# Shaping an antibody against diphthamide biosynthesis protein 3

The surface this antibody Fv covers on diphthamide biosynthesis protein 3 combines an acidic stretch, exposed tyrosines, and a segment rich in proline and cysteine. Which side chains suit it?

Target sequence: MGLSYYDEIELEDMEFDEAKQVFHYPCPCGDRFEITPAQLRDEEDIARCPSCTLIIRIIYDPLDLE

Starting design: VH: QVQLVQSGAEVKKPGASVKVSCKAFGYTFTRYLLHWVRQAPGQGLEWVGWILEAFDMTRYAQKFQGRVTMTRDTSISTAYMELSRLRSDDTAVYYCARNKGGTPTGMASWGQGTMVTVSS VL: DIQMTQSPSSVSASVGDRVTIACQASQYVRYFLNWYQQRPGKAPQLLIYKASRLASGVPSRFSGSGSGTDFTLTINSLQPEDFATYYCQQTYNLPYTFGGGTKLEIK

Co-folded model of the target and the binder:
Amino acid sequence: MGLSYYDEIELEDMEFDEAKQVFHYPCPCGDRFEITPAQLRDEEDIARCPSCTLIIRIIYDPLDLE
Amino acid sequence: QVQLVQSGAEVKKPGASVKVSCKAFGYTFTRYLLHWVRQAPGQGLEWVGWILEAFDMTRYAQKFQGRVTMTRDTSISTAYMELSRLRSDDTAVYYCARNKGGTPTGMASWGQGTMVTVSS
Amino acid sequence: DIQMTQSPSSVSASVGDRVTIACQASQYVRYFLNWYQQRPGKAPQLLIYKASRLASGVPSRFSGSGSGTDFTLTINSLQPEDFATYYCQQTYNLPYTFGGGTKLEIK
């Protein structure tokens, strides 16, 4: 993987928004990194900030998504 | 060991600008948030902003927008904070400080501080 | 902006005492709360990050607790070198804000 991510974060360190069905983590730009359970189930492990170009890699056990 | 060494004290008149430097030793300079924090005499700590070179990003506290510019020269591992249109209430010690890690966490390494005095 | 309120603003204590310093955020910050120690004439030093994690080299007599909006720094068995000013800081939302400080003085 040649992506230049800002950090690596364990999934349990993200905060889950039940209403929006999205995991959040604070971005230094002032917004939040986002990734959904559907994305993780599709083996996507990059959370993106909607307001800037920063990305983080998510460390998770696929079994925790069942 | 991480070490941040700042430029020396400055005395300025109101309306002038000041540029403080912060040279980094012992770590990869570009991938950590480098914060600037100031402390007026006898007062608490105030976050001014940060620079993140690897991603070409800066962020400033709203009260400094338009007066502060944070830059860096990676060839000499040095960051700069320039504050313009100085006023007497800008008198403070200015610190650079590096984040502990990549996440928005604590500032683990601090420079020794640079006293900036603004007086007529 | 998230305001950080520390209490008390100062406290007098003796070597060997247990001291507790409170920090309250005006909005939810989860555990993105740090504590710093500043000795007179020196730069601040990180004591605690993520509410409860000791920074490198910090003695175990320091501990942090809390989440959400209410946080506590505890110093067990005060030592002479612990007399300083303590600041909390949130890093959940910009601008990152510090509390007003708590000055710990020798009695």

All structures and outcomes here are computed rather than measured, so real binding may differ. Binder residues are marked VH or VL, and numbering runs sequentially along each chain.

## 1. VL Y28R and L94R

What happens when arginines enter both CDR-L1 and CDR-L3?

Result: The variant ranks far lower. Originally, VL Y28 hydrogen-bonds to target E15, and VL L94 rests against target C29 and G30. The variant cannot be placed reliably on the target, so its contacts are unknown, and neither replacement can be blamed alone.

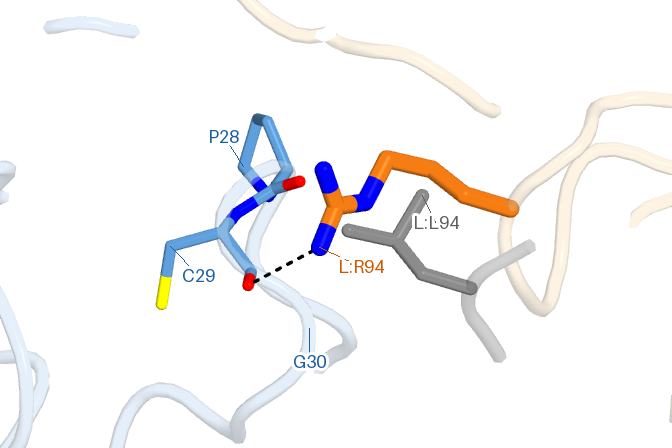
VL L94R near target P28, C29 and G30, with the old side chain gray, the new one orange and target residues blue. Here and below, any dashes link polar atoms that lie close in one sampled model; a bond that most other predictions lack is treated as absent in the text.

## 2. VH W50L

How does leucine compare with tryptophan in CDR-H2?

Result: Predicted binding is stronger, and the replacement is kept. Tryptophan lies against target P28 and hydrogen-bonds to its backbone, whereas leucine only grazes it. VH M57 shifts from target C52 to P28, and VL Y28 loses target E15. These contacts do not readily explain the gain.

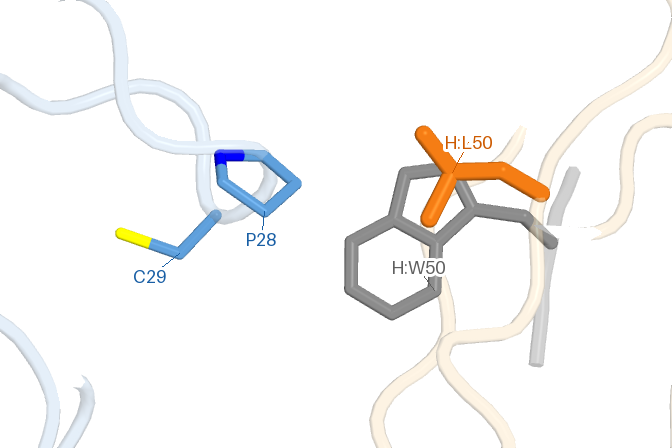
VH W50L beside target P28 and C29.

## 3. VL Y31F

What does removing a hydroxyl from CDR-L1 do?

Result: The modelled interface improves, and this becomes the best design so far. Phenylalanine gives up tyrosine's hydrogen bonds to target D13 but stays against it. VL R53 now forms a salt bridge with that aspartate, and VL K50 hydrogen-bonds to target Y25, which may more than repay the loss.

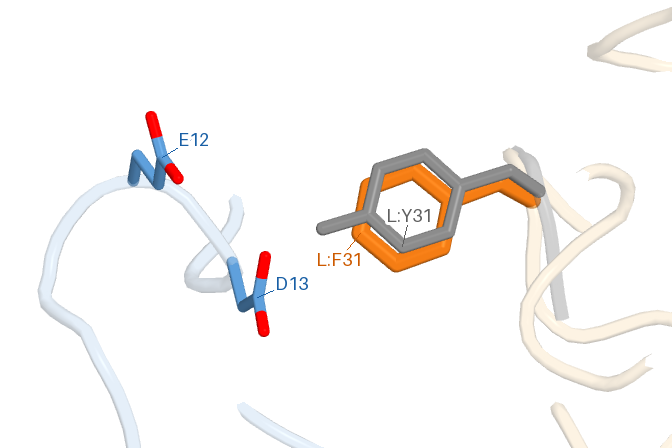
VL Y31F beside target E12 and D13.

## 4. VH L52I

Does side-chain branching matter at this CDR-H2 position?

Result: Predicted binding is essentially unchanged, and leucine stays. Both isomers touch target L54, while isoleucine exchanges target Y6 for P28, apparently an even hydrophobic trade.

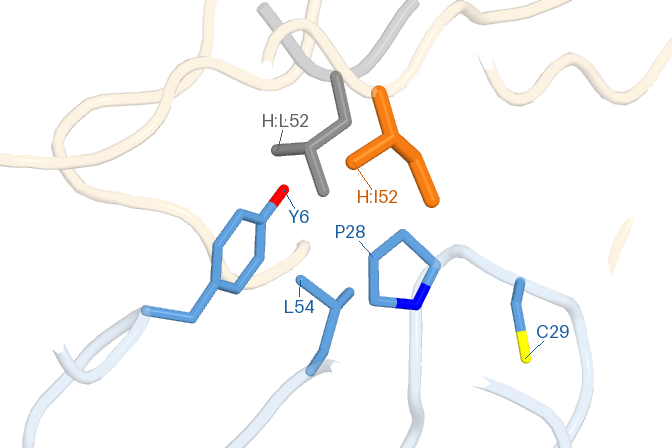
VH L52I among target Y6, P28, C29 and L54.

## 5. VH R59M

What if a CDR-H2 arginine becomes an uncharged methionine?

Result: The replacement is predicted to impair binding and is dropped. Methionine still touches target C29 but cannot donate arginine's hydrogen bond to its backbone. That bond probably matters, since contacts gained elsewhere do not compensate.

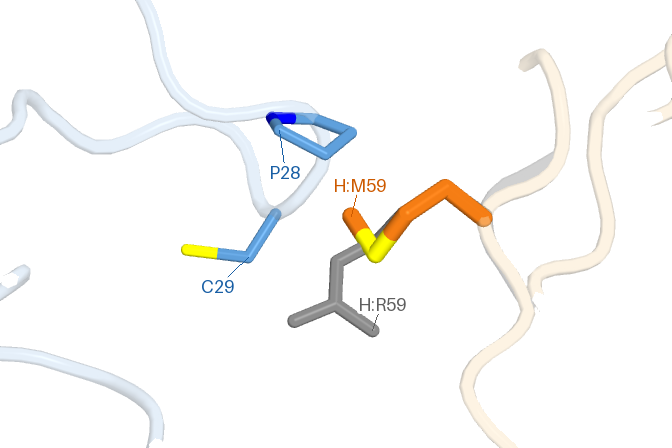
VH R59M beside target P28 and C29.

## 6. VL R30E

How does the interface respond to a charge reversal in CDR-L1?

Result: Predicted binding is weaker, so arginine remains. It hydrogen-bonds to the backbone of target E12, D13 and M14. Glutamate loses these bonds and brings a negative charge close to target E15, where repulsion is likely.

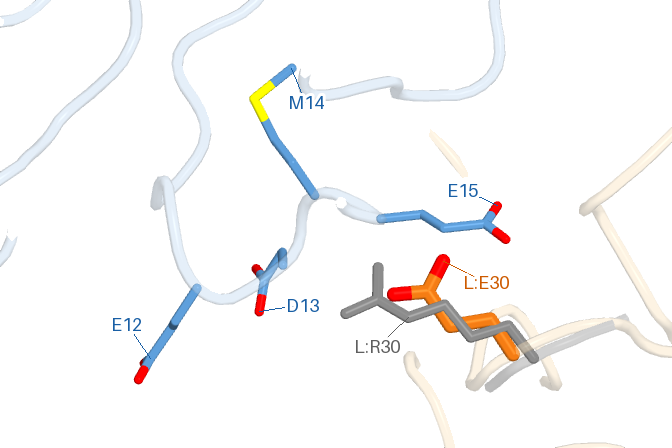
VL R30E beside target E12, D13, M14 and E15.

## 7. VH R31M and VL F31H

What comes of pairing methionine in CDR-H1 with histidine in CDR-L1?

Result: The pair ranks lower and is set aside. VH M31 still touches target Y6 but loses arginine's contact with target Y5, including a backbone hydrogen bond. VL H31 meets target D13 as phenylalanine does, though with a smaller, more polar ring. Either change could be responsible.

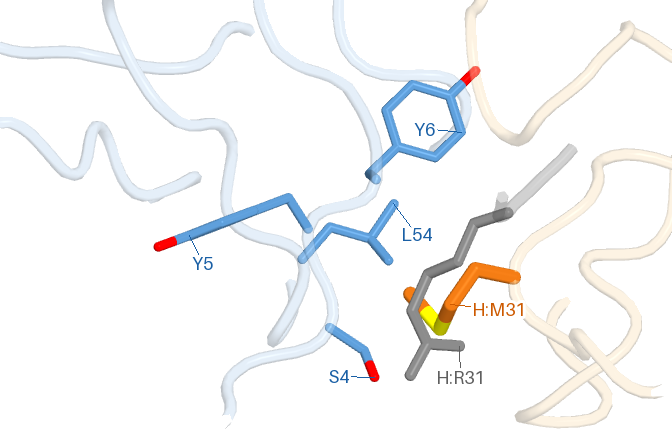
VH R31M near target S4, Y5, Y6 and L54.

## 8. VL N93T

How does threonine fare in place of a CDR-L3 asparagine?

Result: The variant ranks about level, and asparagine stays. Its hydrogen bond to target R32 disappears with threonine, which makes no lasting contact, so that bond seems dispensable here.

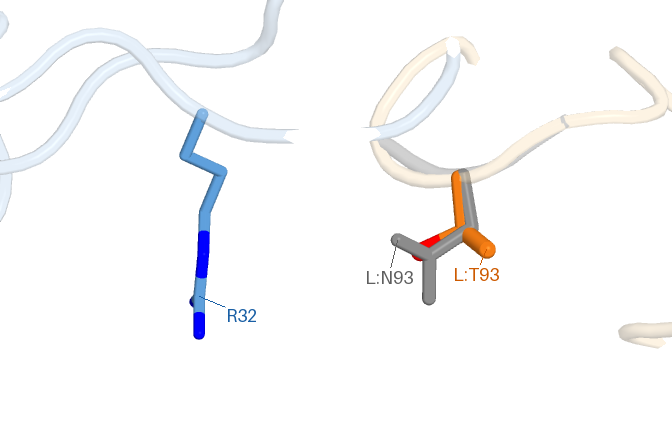
VL N93T near target R32.

## 9. VH F55Y and P104M

What follows from adding a hydroxyl in CDR-H2 and exchanging proline for methionine in CDR-H3?

Result: Predicted binding is improved, and both replacements carry forward. VH Y55 touches target L54 just as phenylalanine does. VH P104 has no stable contact in the preceding design, whereas the longer, flexible methionine reaches target Y25 and P26. This nonpolar contact is a plausible cause, although neither replacement is tested alone.

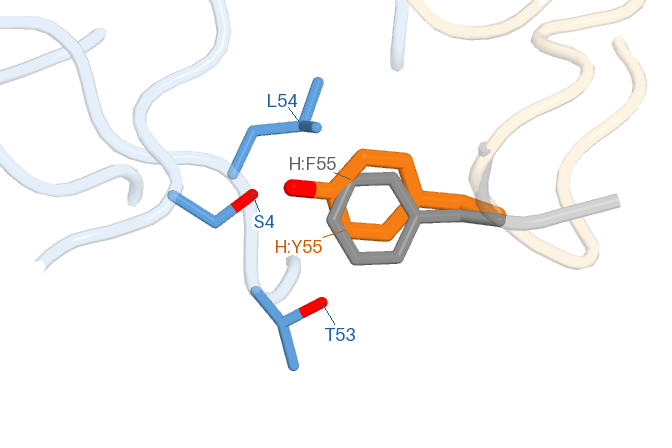
VH F55Y near target S4, T53 and L54.

## 10. VH G102P

Does stiffening CDR-H3 with proline make a difference?

Result: Predicted binding holds about steady, and glycine stays. Glycine only brushes target D7, while proline lies against both Y6 and D7. However, the backbone of VH T103 loses its hydrogen bond to target Y25, perhaps cancelling the benefit.

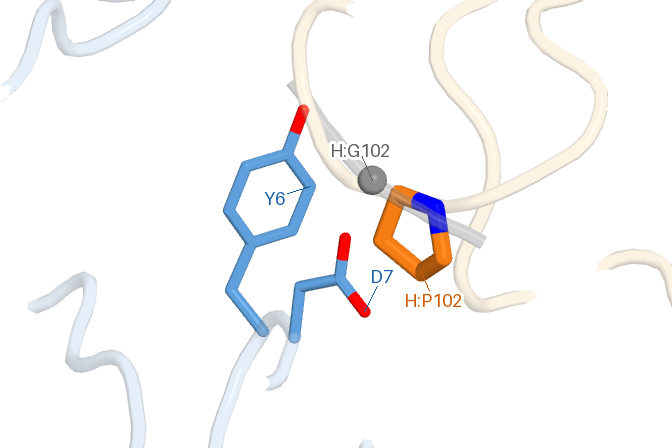
VH G102P beside target Y6 and D7.

## 11. VH L33A

What happens when a CDR-H1 leucine is trimmed to alanine?

Result: The modelled interface deteriorates, and leucine is retained. Leucine sits against target P28, while alanine loses that contact and only skims target Y6. In this design, covering the proline ring from CDR-H1 appears useful.

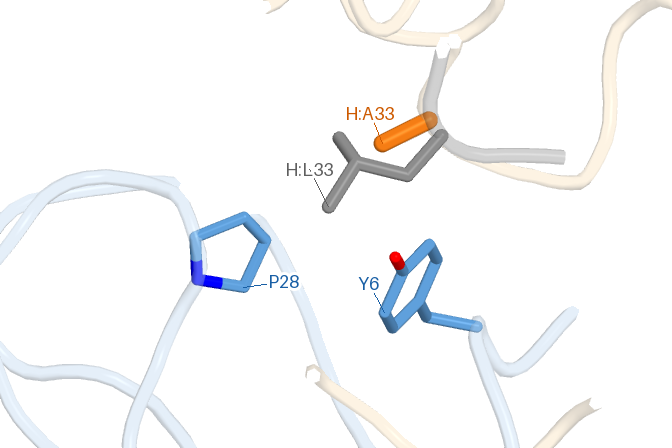
VH L33A near target Y6 and P28.

## 12. VL F32M

How does a flexible chain compare with an aromatic ring in CDR-L1?

Result: Predicted binding is reduced, so phenylalanine stays. Its ring contacts target Y25 and P26, but methionine keeps only P26. Hydrogen bonds from VH T103 and VL K50 to target Y25 also vanish, as does the VL R53 salt bridge, suggesting that the ring organizes its neighbourhood.

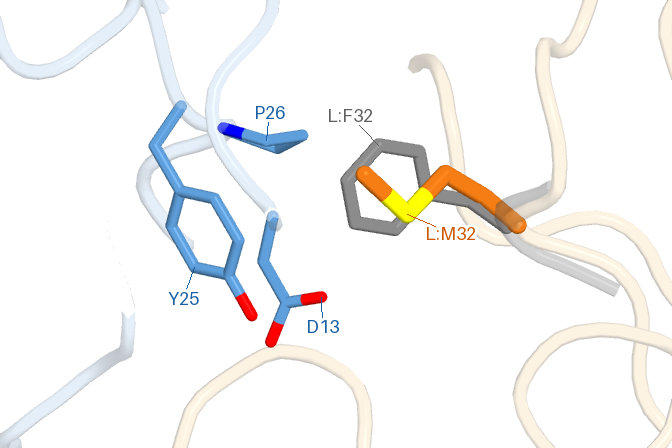
VL F32M near target D13, Y25 and P26.

## 13. VH T105D and VL T91D

What if threonines in CDR-H3 and CDR-L3 both become aspartate?

Result: The variant ranks higher and becomes the best design so far. Before and after, VH 105 has no persistent target contact, and VL 91 scarcely reaches target P26. Elsewhere, VH M57 gains target C52, VH M104 gains target C27, and the VH G102 backbone hydrogen-bonds to target Y6. The pair may act indirectly by adjusting the loops.

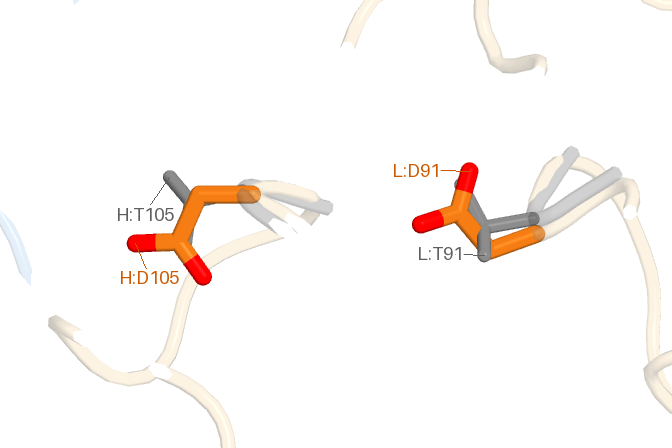
VL T91D and VH T105D, with no target residue close enough to draw.

## 14. VH L50W and K100L

How does the design fare with tryptophan back in CDR-H2 and leucine replacing a CDR-H3 lysine?

Result: The ranking hardly moves, and neither is adopted. VH W50 restores the close contact and backbone hydrogen bond with target P28 that leucine lacks, while VH M57 loses that proline. Neither residue at VH 100 steadily engages the target. Leucine's earlier advantage at VH 50 may depend on context or be masked by the second replacement.

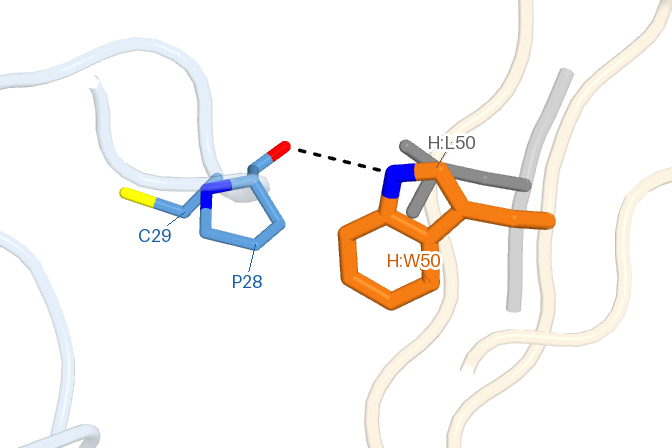
VH L50W beside target P28 and C29.

## 15. VH M107F

What does an aromatic ring do near the end of CDR-H3?

Result: Predicted binding is about the same, and methionine remains. Neither side chain holds a target contact, and a new hydrogen bond from the VH L33 backbone to target Y6 brings no evident advantage.

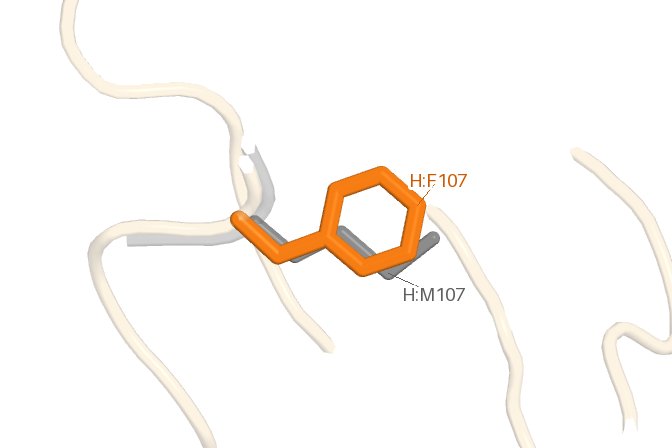
VH M107F, with no target residue near enough to show.

## 16. VH L33V and VL K50Y

What is the effect of valine in CDR-H1 together with tyrosine in CDR-L2?

Result: The pair is predicted to impair binding and is discarded. VH V33 keeps target P28 and adds Y6. VL Y50 gives up lysine's hydrogen bond to target Y25 for one to the D13 backbone, while VL F31 loses target D13 and VH M57 loses target C52 and L54. These losses may explain the drop, but cannot be assigned to one replacement.

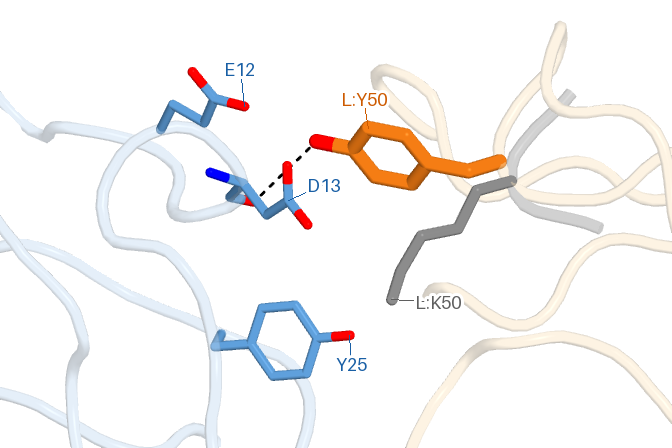
VL K50Y near target E12, D13 and Y25.

## 17. VH L33A

How does this CDR-H1 alanine fare with VH D105 and VL D91 present?

Result: This time predicted binding is roughly unchanged, and leucine stays. Alanine again loses target P28 and only skims Y6, so its own contacts do not explain the difference from variant 11. The surrounding interface may now tolerate the loss better.

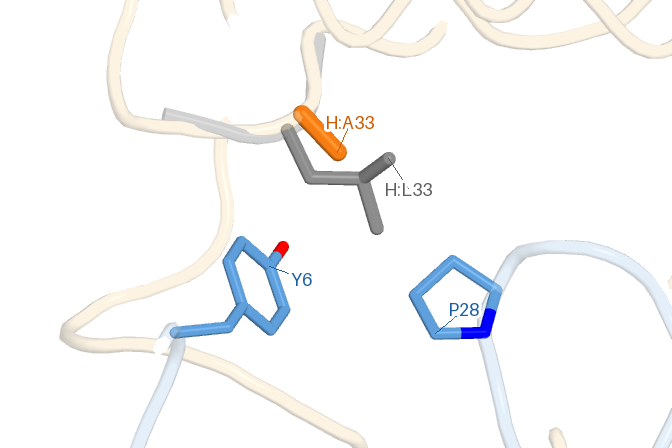
VH L33A beside target Y6 and P28.

## What the predictions favor

The best design overall is: VH: QVQLVQSGAEVKKPGASVKVSCKAFGYTFTRYLLHWVRQAPGQGLEWVGLILEAYDMTRYAQKFQGRVTMTRDTSISTAYMELSRLRSDDTAVYYCARNKGGTMDGMASWGQGTMVTVSS VL: DIQMTQSPSSVSASVGDRVTIACQASQYVRFFLNWYQQRPGKAPQLLIYKASRLASGVPSRFSGSGSGTDFTLTINSLQPEDFATYYCQQDYNLPYTFGGGTKLEIK

It carries VH W50L, F55Y, P104M and T105D with VL Y31F and T91D. It ranks far higher than the start, and its interface is predicted with confidence.

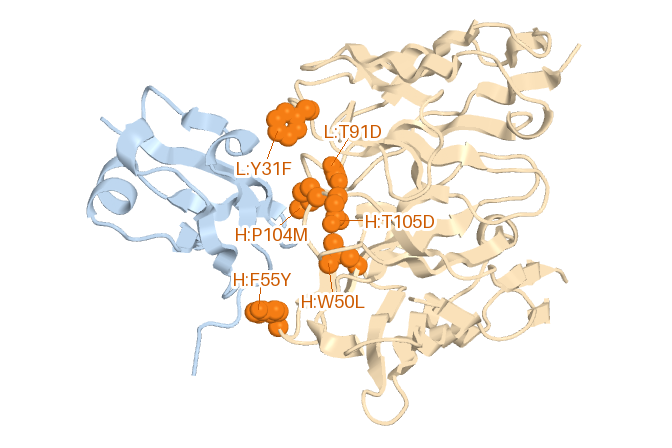
The final complex, with the target pale blue, the binder pale orange and side chains that differ from the start as orange spheres.

The predictions favor nonpolar cover over the target from Y25 to C29, supplied by an aromatic ring at VL 32, methionines at VH 57 and 104, and leucine at VH 33, whose importance varies with context. Beside target L54, leucine or isoleucine serves at VH 52, with an aromatic residue at VH 55.

Around this patch, they favor positively charged hydrogen-bond donors: VL R30 for the backbone of target E12 to M14, VL R53 for target D13, VL K50 for target Y25, and VH R59 for the target C29 backbone. Phenylalanine is preferred to tyrosine at VL 31, and the aspartates at VH 105 and VL 91 are favored as a pair despite little direct contact.

The changes to avoid, by these predictions, are negative charge beside target E15, loss of the donor at VH 59 or the ring at VL 32, and arginines placed together at VL 28 and 94.